Designing a minibinder for cytochrome c4

The target was cytochrome c4 from Methylococcaceae, an electron-carrying heme protein, or possibly one domain of it. The binding site spanned two helical stretches and their neighboring loops.

Target sequence: MHLLRQAFTFSLLLTCFLAVQGSANELSAVEKKAATCFVCHGDKGKSSDPQWPSLAAQQSVYIVNQLNAFKSGNRINPVMQAQTGNLTAEDINNYGAYFAVQQAAKAGGDPALVQQGKSKATVCLGCHGSSGEGNGEFPRLAGQHPVYLAQQLTNFKNGARKNGAMQAISGNLSEEDIKALTAYFGSL

Starting binder, 88 residues: MTPKEKLAKKYVDELEAKLKGFGLSEEFLQQLLRIARNATKLVNDVPDVSDEDIEKLRAAFRALGEEKGHPEAGEALADLLADYRAAN

Backbone model:
């Protein structure tokens, strides 16, 4: 009786474990295609490179809009244009949906600047969500690399990246403001 | 460590030795090595990755090298991906 119960319990746990392992060993068709993005943007879009954005937990609409913008040349980046030139609308939509459901990255930020950035962030949160999580066309800023965010704010300010609302917001930011804001968002 | 992981390490180590001859910043060197490890992982994890996707990645690596003022480093990374793909 006791040995049969132990053997039954062990067999049940093993079959459950194997079923879970079997599911974990296969990538979806979408994930297999998205895996080329991981080469630069990190596994499941969690970037370990401060200059390249995490895509994990990013708003699907924002990803779709940016991939289309790289493809059309409305957003300039030769590396990303090399990746997007022959993507179909279906590919672009699938990538947006895939990355949106991944676990958010947390890059962190310089602790010396986080509180200063928080005090300046109120205008940003009106569009980017109260926790910086984003909403639709307004990207997640929470957990993103401060170096990447600072480069984007600079590019909006100088017109290298075009967006009327972000150019208006970034036009009044000092370099100190940018460092503080990006540290705050990276810390979220 | 699996046989494919050992092979990937060999290719990445050989790339590192080559890149150190190009006078790269330490930051850029480390960026290229992260990409190389991720590229070999892609080939290992997705053995049916298309030739088109491999060529797009190689084009991106060349564009990165041009952007950083080191086209030779971008080419070396693009060659690593092609050579590793061919070995698998």
């Amino acid at each position: 009786m006791h040995l049969l119960r132990q053997a039954f319990t062990f067999s049940l746990l093993l079959t459950c474990f194997l079923a879970v392992q079997g599911s974990a060993n296969e990538l979806s068709a979408v994930e297999k295609k998205a895996a080329t993005c991981f080469v630069c943007h990190g596994d499941k879009g969690k970037s370990s490179d401060p200059q390249w954005p995490s895509l994990a937990a990013q708003q699907s609409v924002y990803i779709v809009n940016q991939l289309n913008a790289f493809k059309s040349g409305n957003r300039i980046n030769p590396v990303m244009q090399a990746q997007t030139g022959n993507l179909t609308a279906e590919d672009i939509n699938n990538y947006g949906a895939y990355f949106a459901v991944q676990q958010a990255a947390k890059a962190g930020g310089d602790p010396a600047l986080v509180q200063q950035g928080k005090s300046k962030a109120t205008v940003c949160l009106g569009c980017h969500g109260s926790s910086g999580e984003g909403n639709g066309e307004f990207p997640r800023l929470a957990g993103q690399h401060p170096v990447y965010l600072a480069q984007q704010l600079t590019n909006f300010k100088n017109g290298a990246r075009k967006n009327g609302a972000m150019q208006a917001i970034s036009g009044n930011l000092s370099e100190e403001d940018i460092k503080a804001l990006t540290a705050y968002f990276g810390s979220l | 460590m699996t046989p494919k992981e050992k092979l990937a390490k060999k290719y990445v180590d050989e790339l590192e030795a080559k890149l150190k001859g190009f006078g790269l910043s330490e930051e850029f060197l480390q960026q290229l090595l992260r990409i190389a490890r991720n590229a070999t992982k892609l080939v290992n994890d997705v053995p049916d990755v298309s030739d088109e996707d491999i060529e797009k990645l190689r084009a991106a690596f060349r564009a990165l090298g041009e952007e950083k003022g080191h086209p030779e480093a971008g080419e070396a990374l693009a060659d690593l991906l092609a050579d590793y793909r061919a070995a698998n």

Initially, binder Asn38, Leu42, Leu57 and Phe61 surrounded target Val39, while binder Ile35 and Leu64 lay against target Trp52. Salt bridges joined binder Arg34 to target Asp49 and binder Asp48 to target Lys32. All structures and outcomes here came from computing and comparing predicted interfaces, not from measurement.

1. The first design changed binder lysine 56 to tyrosine and phenylalanine 61 to leucine. Seemingly, its predicted affinity was about the same as that of the starting binder, which remained the running best. In helix 3, Tyr56 traded a backbone hydrogen bond to target Gln83 for contact with target Asn86, and Leu61 lost touch with target Val39. Why these losses cost so little is unclear.

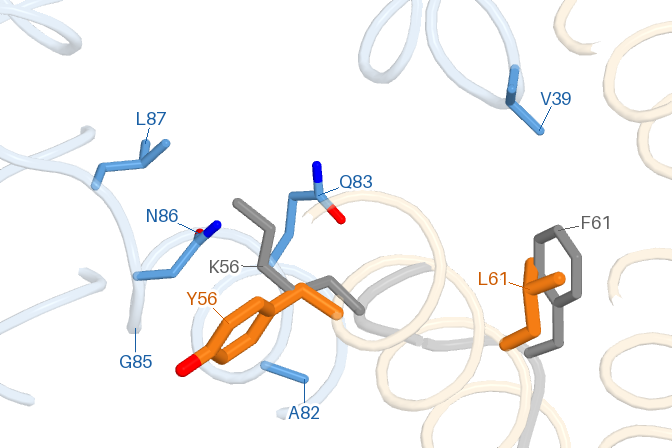
Lysine 56 to tyrosine and phenylalanine 61 to leucine, with old side chains gray, new ones orange, and target residues including Val39, Gln83 and Asn86 blue. In every panel, a dashed line is a polar contact in that particular model; the description keeps to bonds found in a majority of the models.

2. Binder glutamate 52 went to threonine, aspartate 53 to phenylalanine and phenylalanine 61 to leucine, all in helix 3. My guess from the prediction is that this weakened binding. The old residues had met target Asn86, Thr36 and Val39, respectively. The variant could not be placed reliably, leaving no new contacts to interpret.

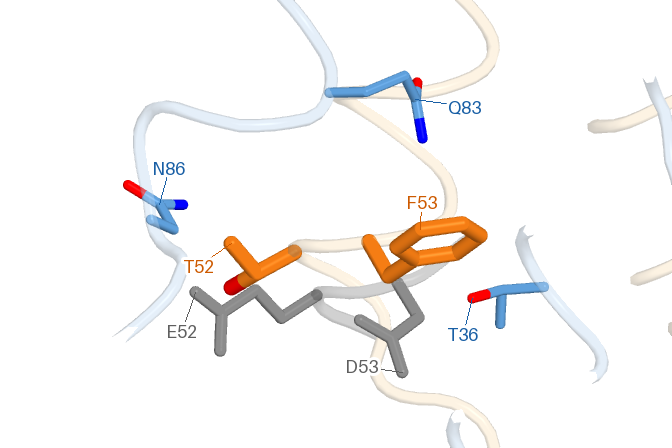
Aspartate 53 to phenylalanine and glutamate 52 to threonine, with target Thr36, Gln83 and Asn86.

3. A design changing binder leucine 42 to lysine, aspartate 48 to asparagine and lysine 56 to arginine was set against the running best, and its predicted binding was inferior. Its position on the target was uncertain. Putting a charge where Leu42 had met target Ala35, Thr36 and Val39 may have hurt, as may neutralizing the partner of target Lys32.

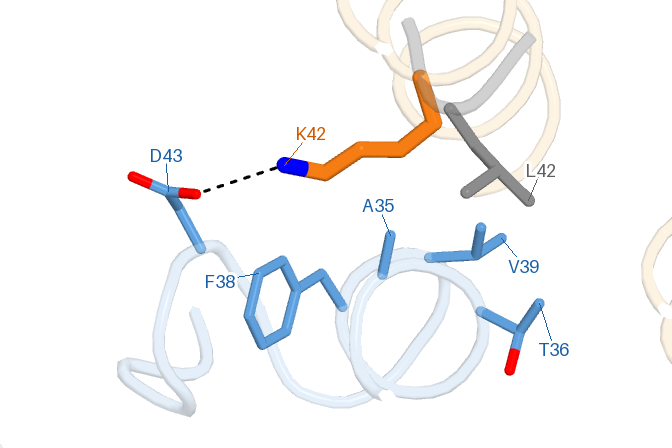
Leucine 42 to lysine, with target Ala35, Thr36 and Val39.

4. Binder valine 46 went to tyrosine and lysine 56 to arginine. Predicted affinity appeared higher, making this the running best. In the loop between helices 2 and 3, Tyr46 kept valine's contact with target Lys32 and also reached target Ala35. Arg56 lay against target Gln83 and hydrogen-bonded to its backbone. Either larger side chain may have helped by covering more surface.

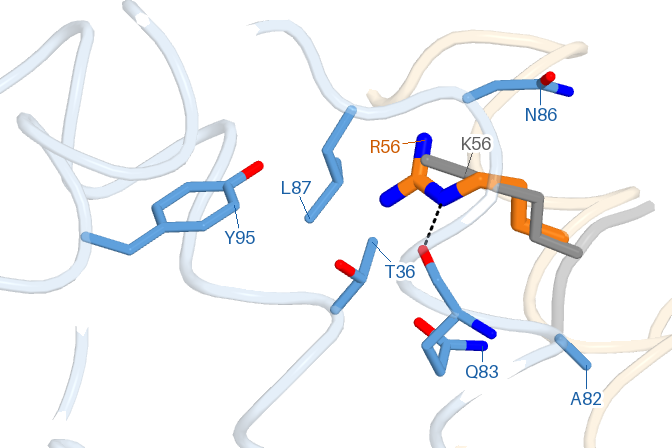
Lysine 56 to arginine, with target Gln83 and Asn86.

5. Next came binder alanine 60 to serine and lysine 68 to methionine, both in helix 3. My reading of the prediction is that binding strengthened greatly, and both were kept. Where alanine had only grazed the target, Ser60 hydrogen-bonded to target Gln83 and the backbone of target Val79. Met68 gave up a faint contact with target Gln51. The small hydroxyl offers a plausible explanation, though it was never tested alone.

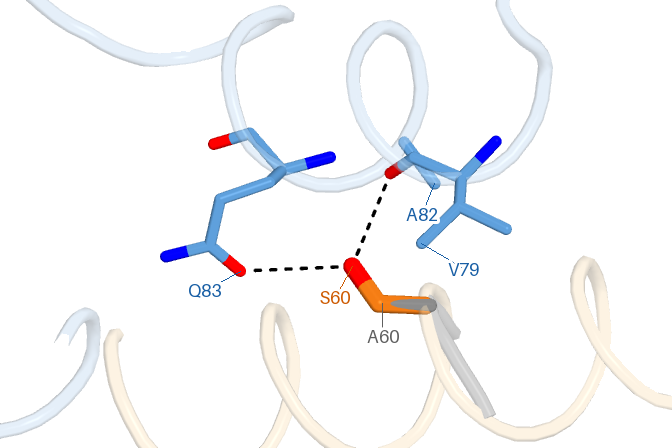
Alanine 60 to serine, with target Val79, Ala82 and Gln83.

6. This design changed binder isoleucine 35 to asparagine, leucine 42 to isoleucine and arginine 56 to tyrosine. Beside the running best, its modelled binding was far inferior. In helix 2, Asn35 exchanged packing against target Trp52 for a hydrogen bond to the backbone of target Val39, and Ile42 shifted from target Thr36 to Phe38. Tyr56 left target Gln83 for Asn86. The new polar bonds perhaps could not repay the lost packing.

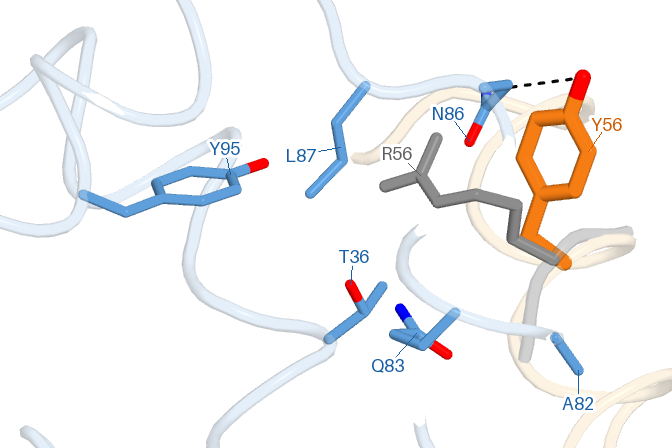
Arginine 56 to tyrosine, with target Gln83 and Asn86.

7. Binder glutamine 31 went to tryptophan, leucine 42 to isoleucine and leucine 57 to glutamate. Computed affinity seemed much lower than the running best's. Trp31 retained a hydrogen bond to target Asp49, while Ile42 again lost target Thr36. Glu57 gained a bond to target Gln83 but put a carboxylate against nonpolar target Val39, where shedding water was probably costly.

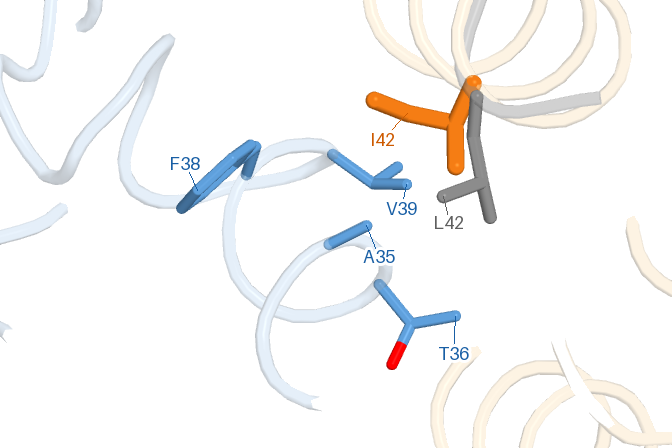
Leucine 42 to isoleucine, with target Thr36, Phe38 and Val39.

8. The changes were binder glutamate 27 to methionine and tyrosine 46 to phenylalanine. I would expect from the prediction that they weakened binding. Met27 merely brushed target Gln51. In the running best, Tyr46 had hydrogen-bonded to target Glu31 and touched target Phe38. Phe46 did neither, suggesting that the hydroxyl mattered.

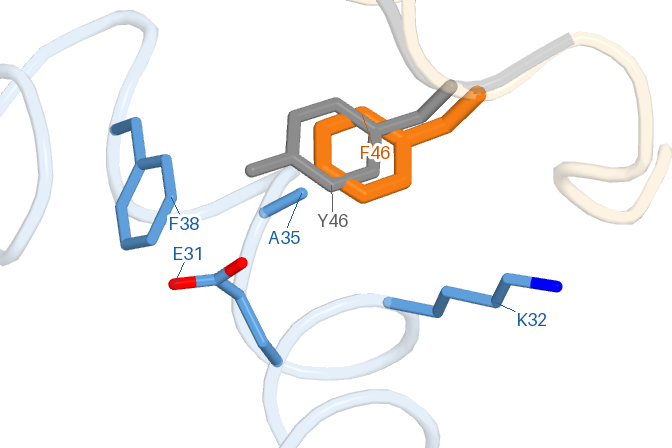
Tyrosine 46 to phenylalanine, with target Glu31, Lys32, Ala35 and Phe38.

9. Binder alanine 39 went to valine, aspartate 53 to leucine and glutamate 67 to methionine. Compared with the running best, predicted binding was superior, and all three were carried forward. Binder position 39 remained marginal. In helix 3, Leu53 leaned on target Lys33 instead of Thr36, and Met67 settled against target Pro78, which glutamate had only skimmed. Nonpolar side chains may have better suited lysine's carbon stem and proline's ring.

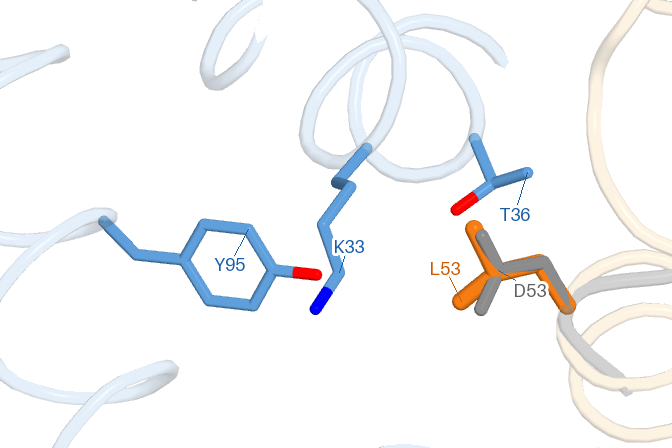
Aspartate 53 to leucine, with target Lys33 and Thr36.

10. This design changed binder isoleucine 35 to threonine, tyrosine 46 to tryptophan and leucine 53 to phenylalanine. Seemingly, its predicted affinity fell far below the running best's. Thr35 still met target Trp52, though threonine offers less nonpolar surface, and Phe53 touched target Lys33 and Thr36. Trp46 gained target Lys33 but lost Glu31, Ala35 and Phe38, so its larger ring may have fitted poorly.

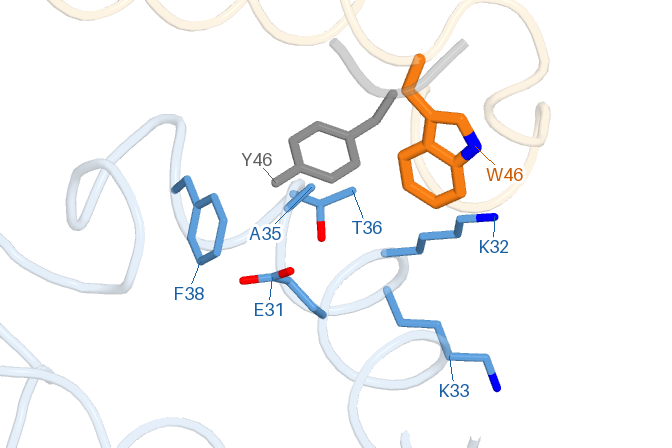
Tyrosine 46 to tryptophan, with target Glu31, Lys32 and Lys33.

11. Binder arginine 56 went to tryptophan and methionine 67 to tyrosine. My guess, given the computed result, is that binding weakened sharply. Tyr67 stayed against target Pro78, but Trp56 moved from target Gln83 to Asn86 and Leu87. Binder Tyr46 and Ser60 lost their hydrogen bonds to target Glu31 and Val79, hinting that the added bulk disturbed the wider interface.

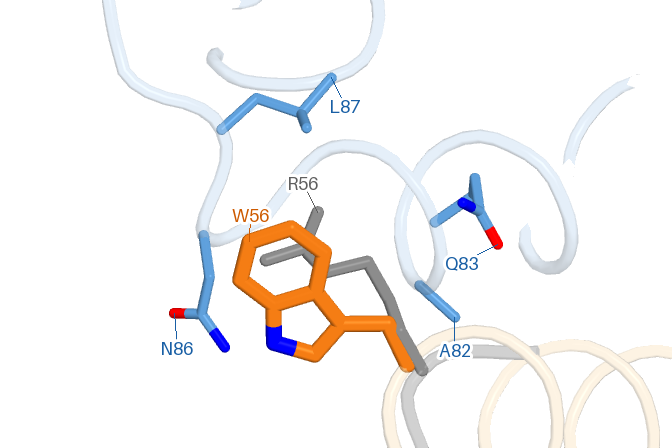
Arginine 56 to tryptophan, with target Gln83, Asn86 and Leu87.

12. Binder phenylalanine 28 went to glutamate, isoleucine 35 to leucine and serine 50 to glutamate. Set against the running best, this design had superior predicted binding and replaced it. Positions 28 and 50 made no lasting target contact before or after. Leu35 kept target Trp52 and added Val39 and Cys40, perhaps because leucine branches farther from the backbone. Binder Asp48 also regained its salt bridge, and binder Arg56 bonded to the backbone of target Asn86.

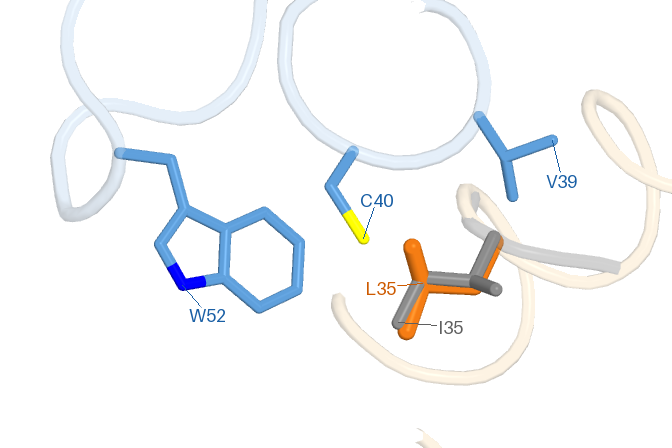
Isoleucine 35 to leucine, with target Val39, Cys40 and Trp52.

13. Next came binder arginine 34 to asparagine, tyrosine 46 to glutamate and alanine 63 to tryptophan. Modelled affinity appeared much lower than the running best's. Asn34 lost the salt bridge to target Asp49, and Glu46 retained only target Ala35, possibly repelled by target Glu31. Trp63 reached the same partners as alanine, target Pro78 and Val79.

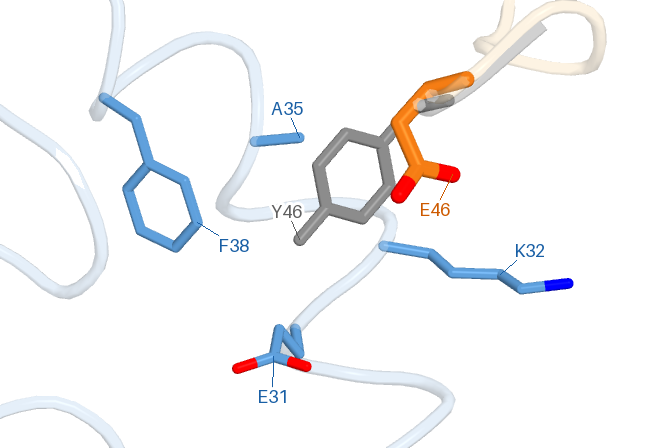
Tyrosine 46 to glutamate, with target Glu31, Lys32 and Ala35.

14. Binder glutamine 31 and leucine 42 each went to tryptophan. I take the prediction to mean weaker binding. Trp31 lost glutamine's hydrogen bond to target Asp49 and its packing against target Trp52. Trp42 kept leucine's partners, but binder Tyr46, Asp48 and Leu53 parted from target Phe38, Lys32 and Lys33, possibly through crowding.

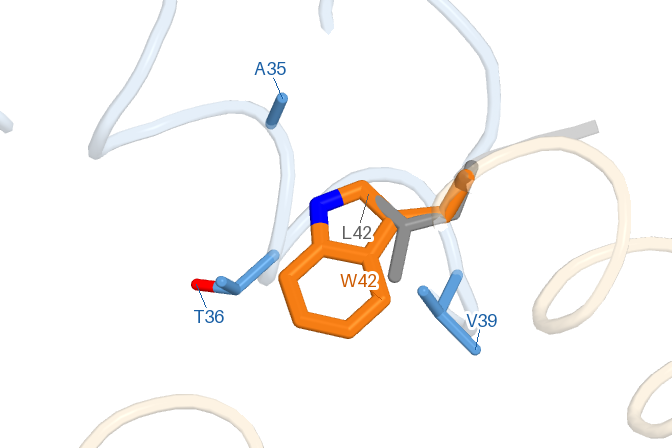
Leucine 42 to tryptophan, with target Ala35, Thr36 and Val39.

15. Binder leucine 42 and arginine 56 each went to tryptophan. Against the running best, computed binding was far inferior. Trp42 added a hydrogen bond to the backbone of target Ala35, while Trp56 touched target Leu87 but lost the bond to the backbone of target Asn86. Binder Tyr46, Leu53 and Ser60 also lost contacts, again suggesting too much bulk.

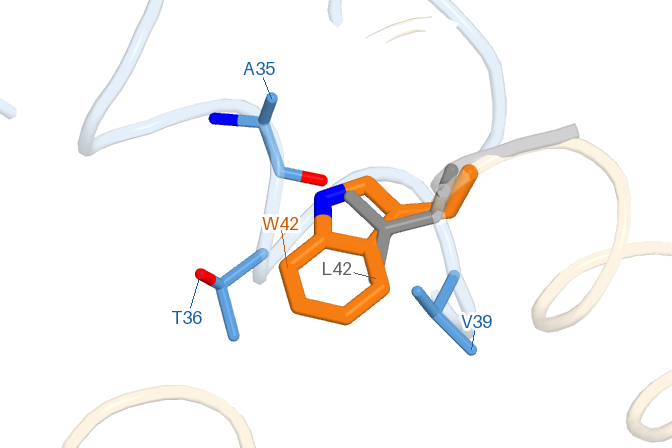
Leucine 42 to tryptophan, with target Ala35, Thr36 and Val39.

Design 12 was the overall best, combining its changes with those of designs 4, 5 and 9. Its interface was confidently modelled, and its predicted binding was far better than the starting binder's.

Final sequence: MTPKEKLAKKYVDELEAKLKGFGLSEEELQQLLRLARNVTKLVNDYPDVEDELIERLRASFRALGEMMGHPEAGEALADLLADYRAAN

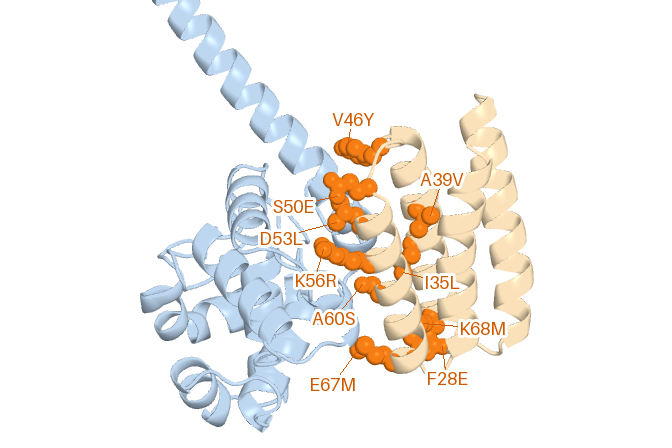
The final complex, with the target pale blue, the binder pale orange and side chains that differ from the start as orange spheres.

For this target, the predictions favored a center of moderately sized nonpolar side chains. Binder Leu35, Leu42, Leu57, Phe61 and Leu64 covered the patch around target Val39 and Trp52. Binder Ala63 and Met67 met target Pro78, and binder Leu53 met target Lys33.

Around that center, they favored well-placed polar groups: binder Tyr46 for target Glu31, binder Ser60 and Arg56 for target Gln83 and nearby backbone, and binder Asn38 for the backbone of target Val39. Binder Gln31 and Arg34 paired with target Asp49, and binder Asp48 with target Lys32.

They disfavored designs that replaced binder Leu42 or Tyr46, put a polar residue at 35 or a charge at 57, removed Arg34, placed phenylalanine at 53, or exchanged Arg56 for an aromatic ring, although tyrosine there had made little difference in the first design. Because changes always came in groups, each preference for a single position remains an inference.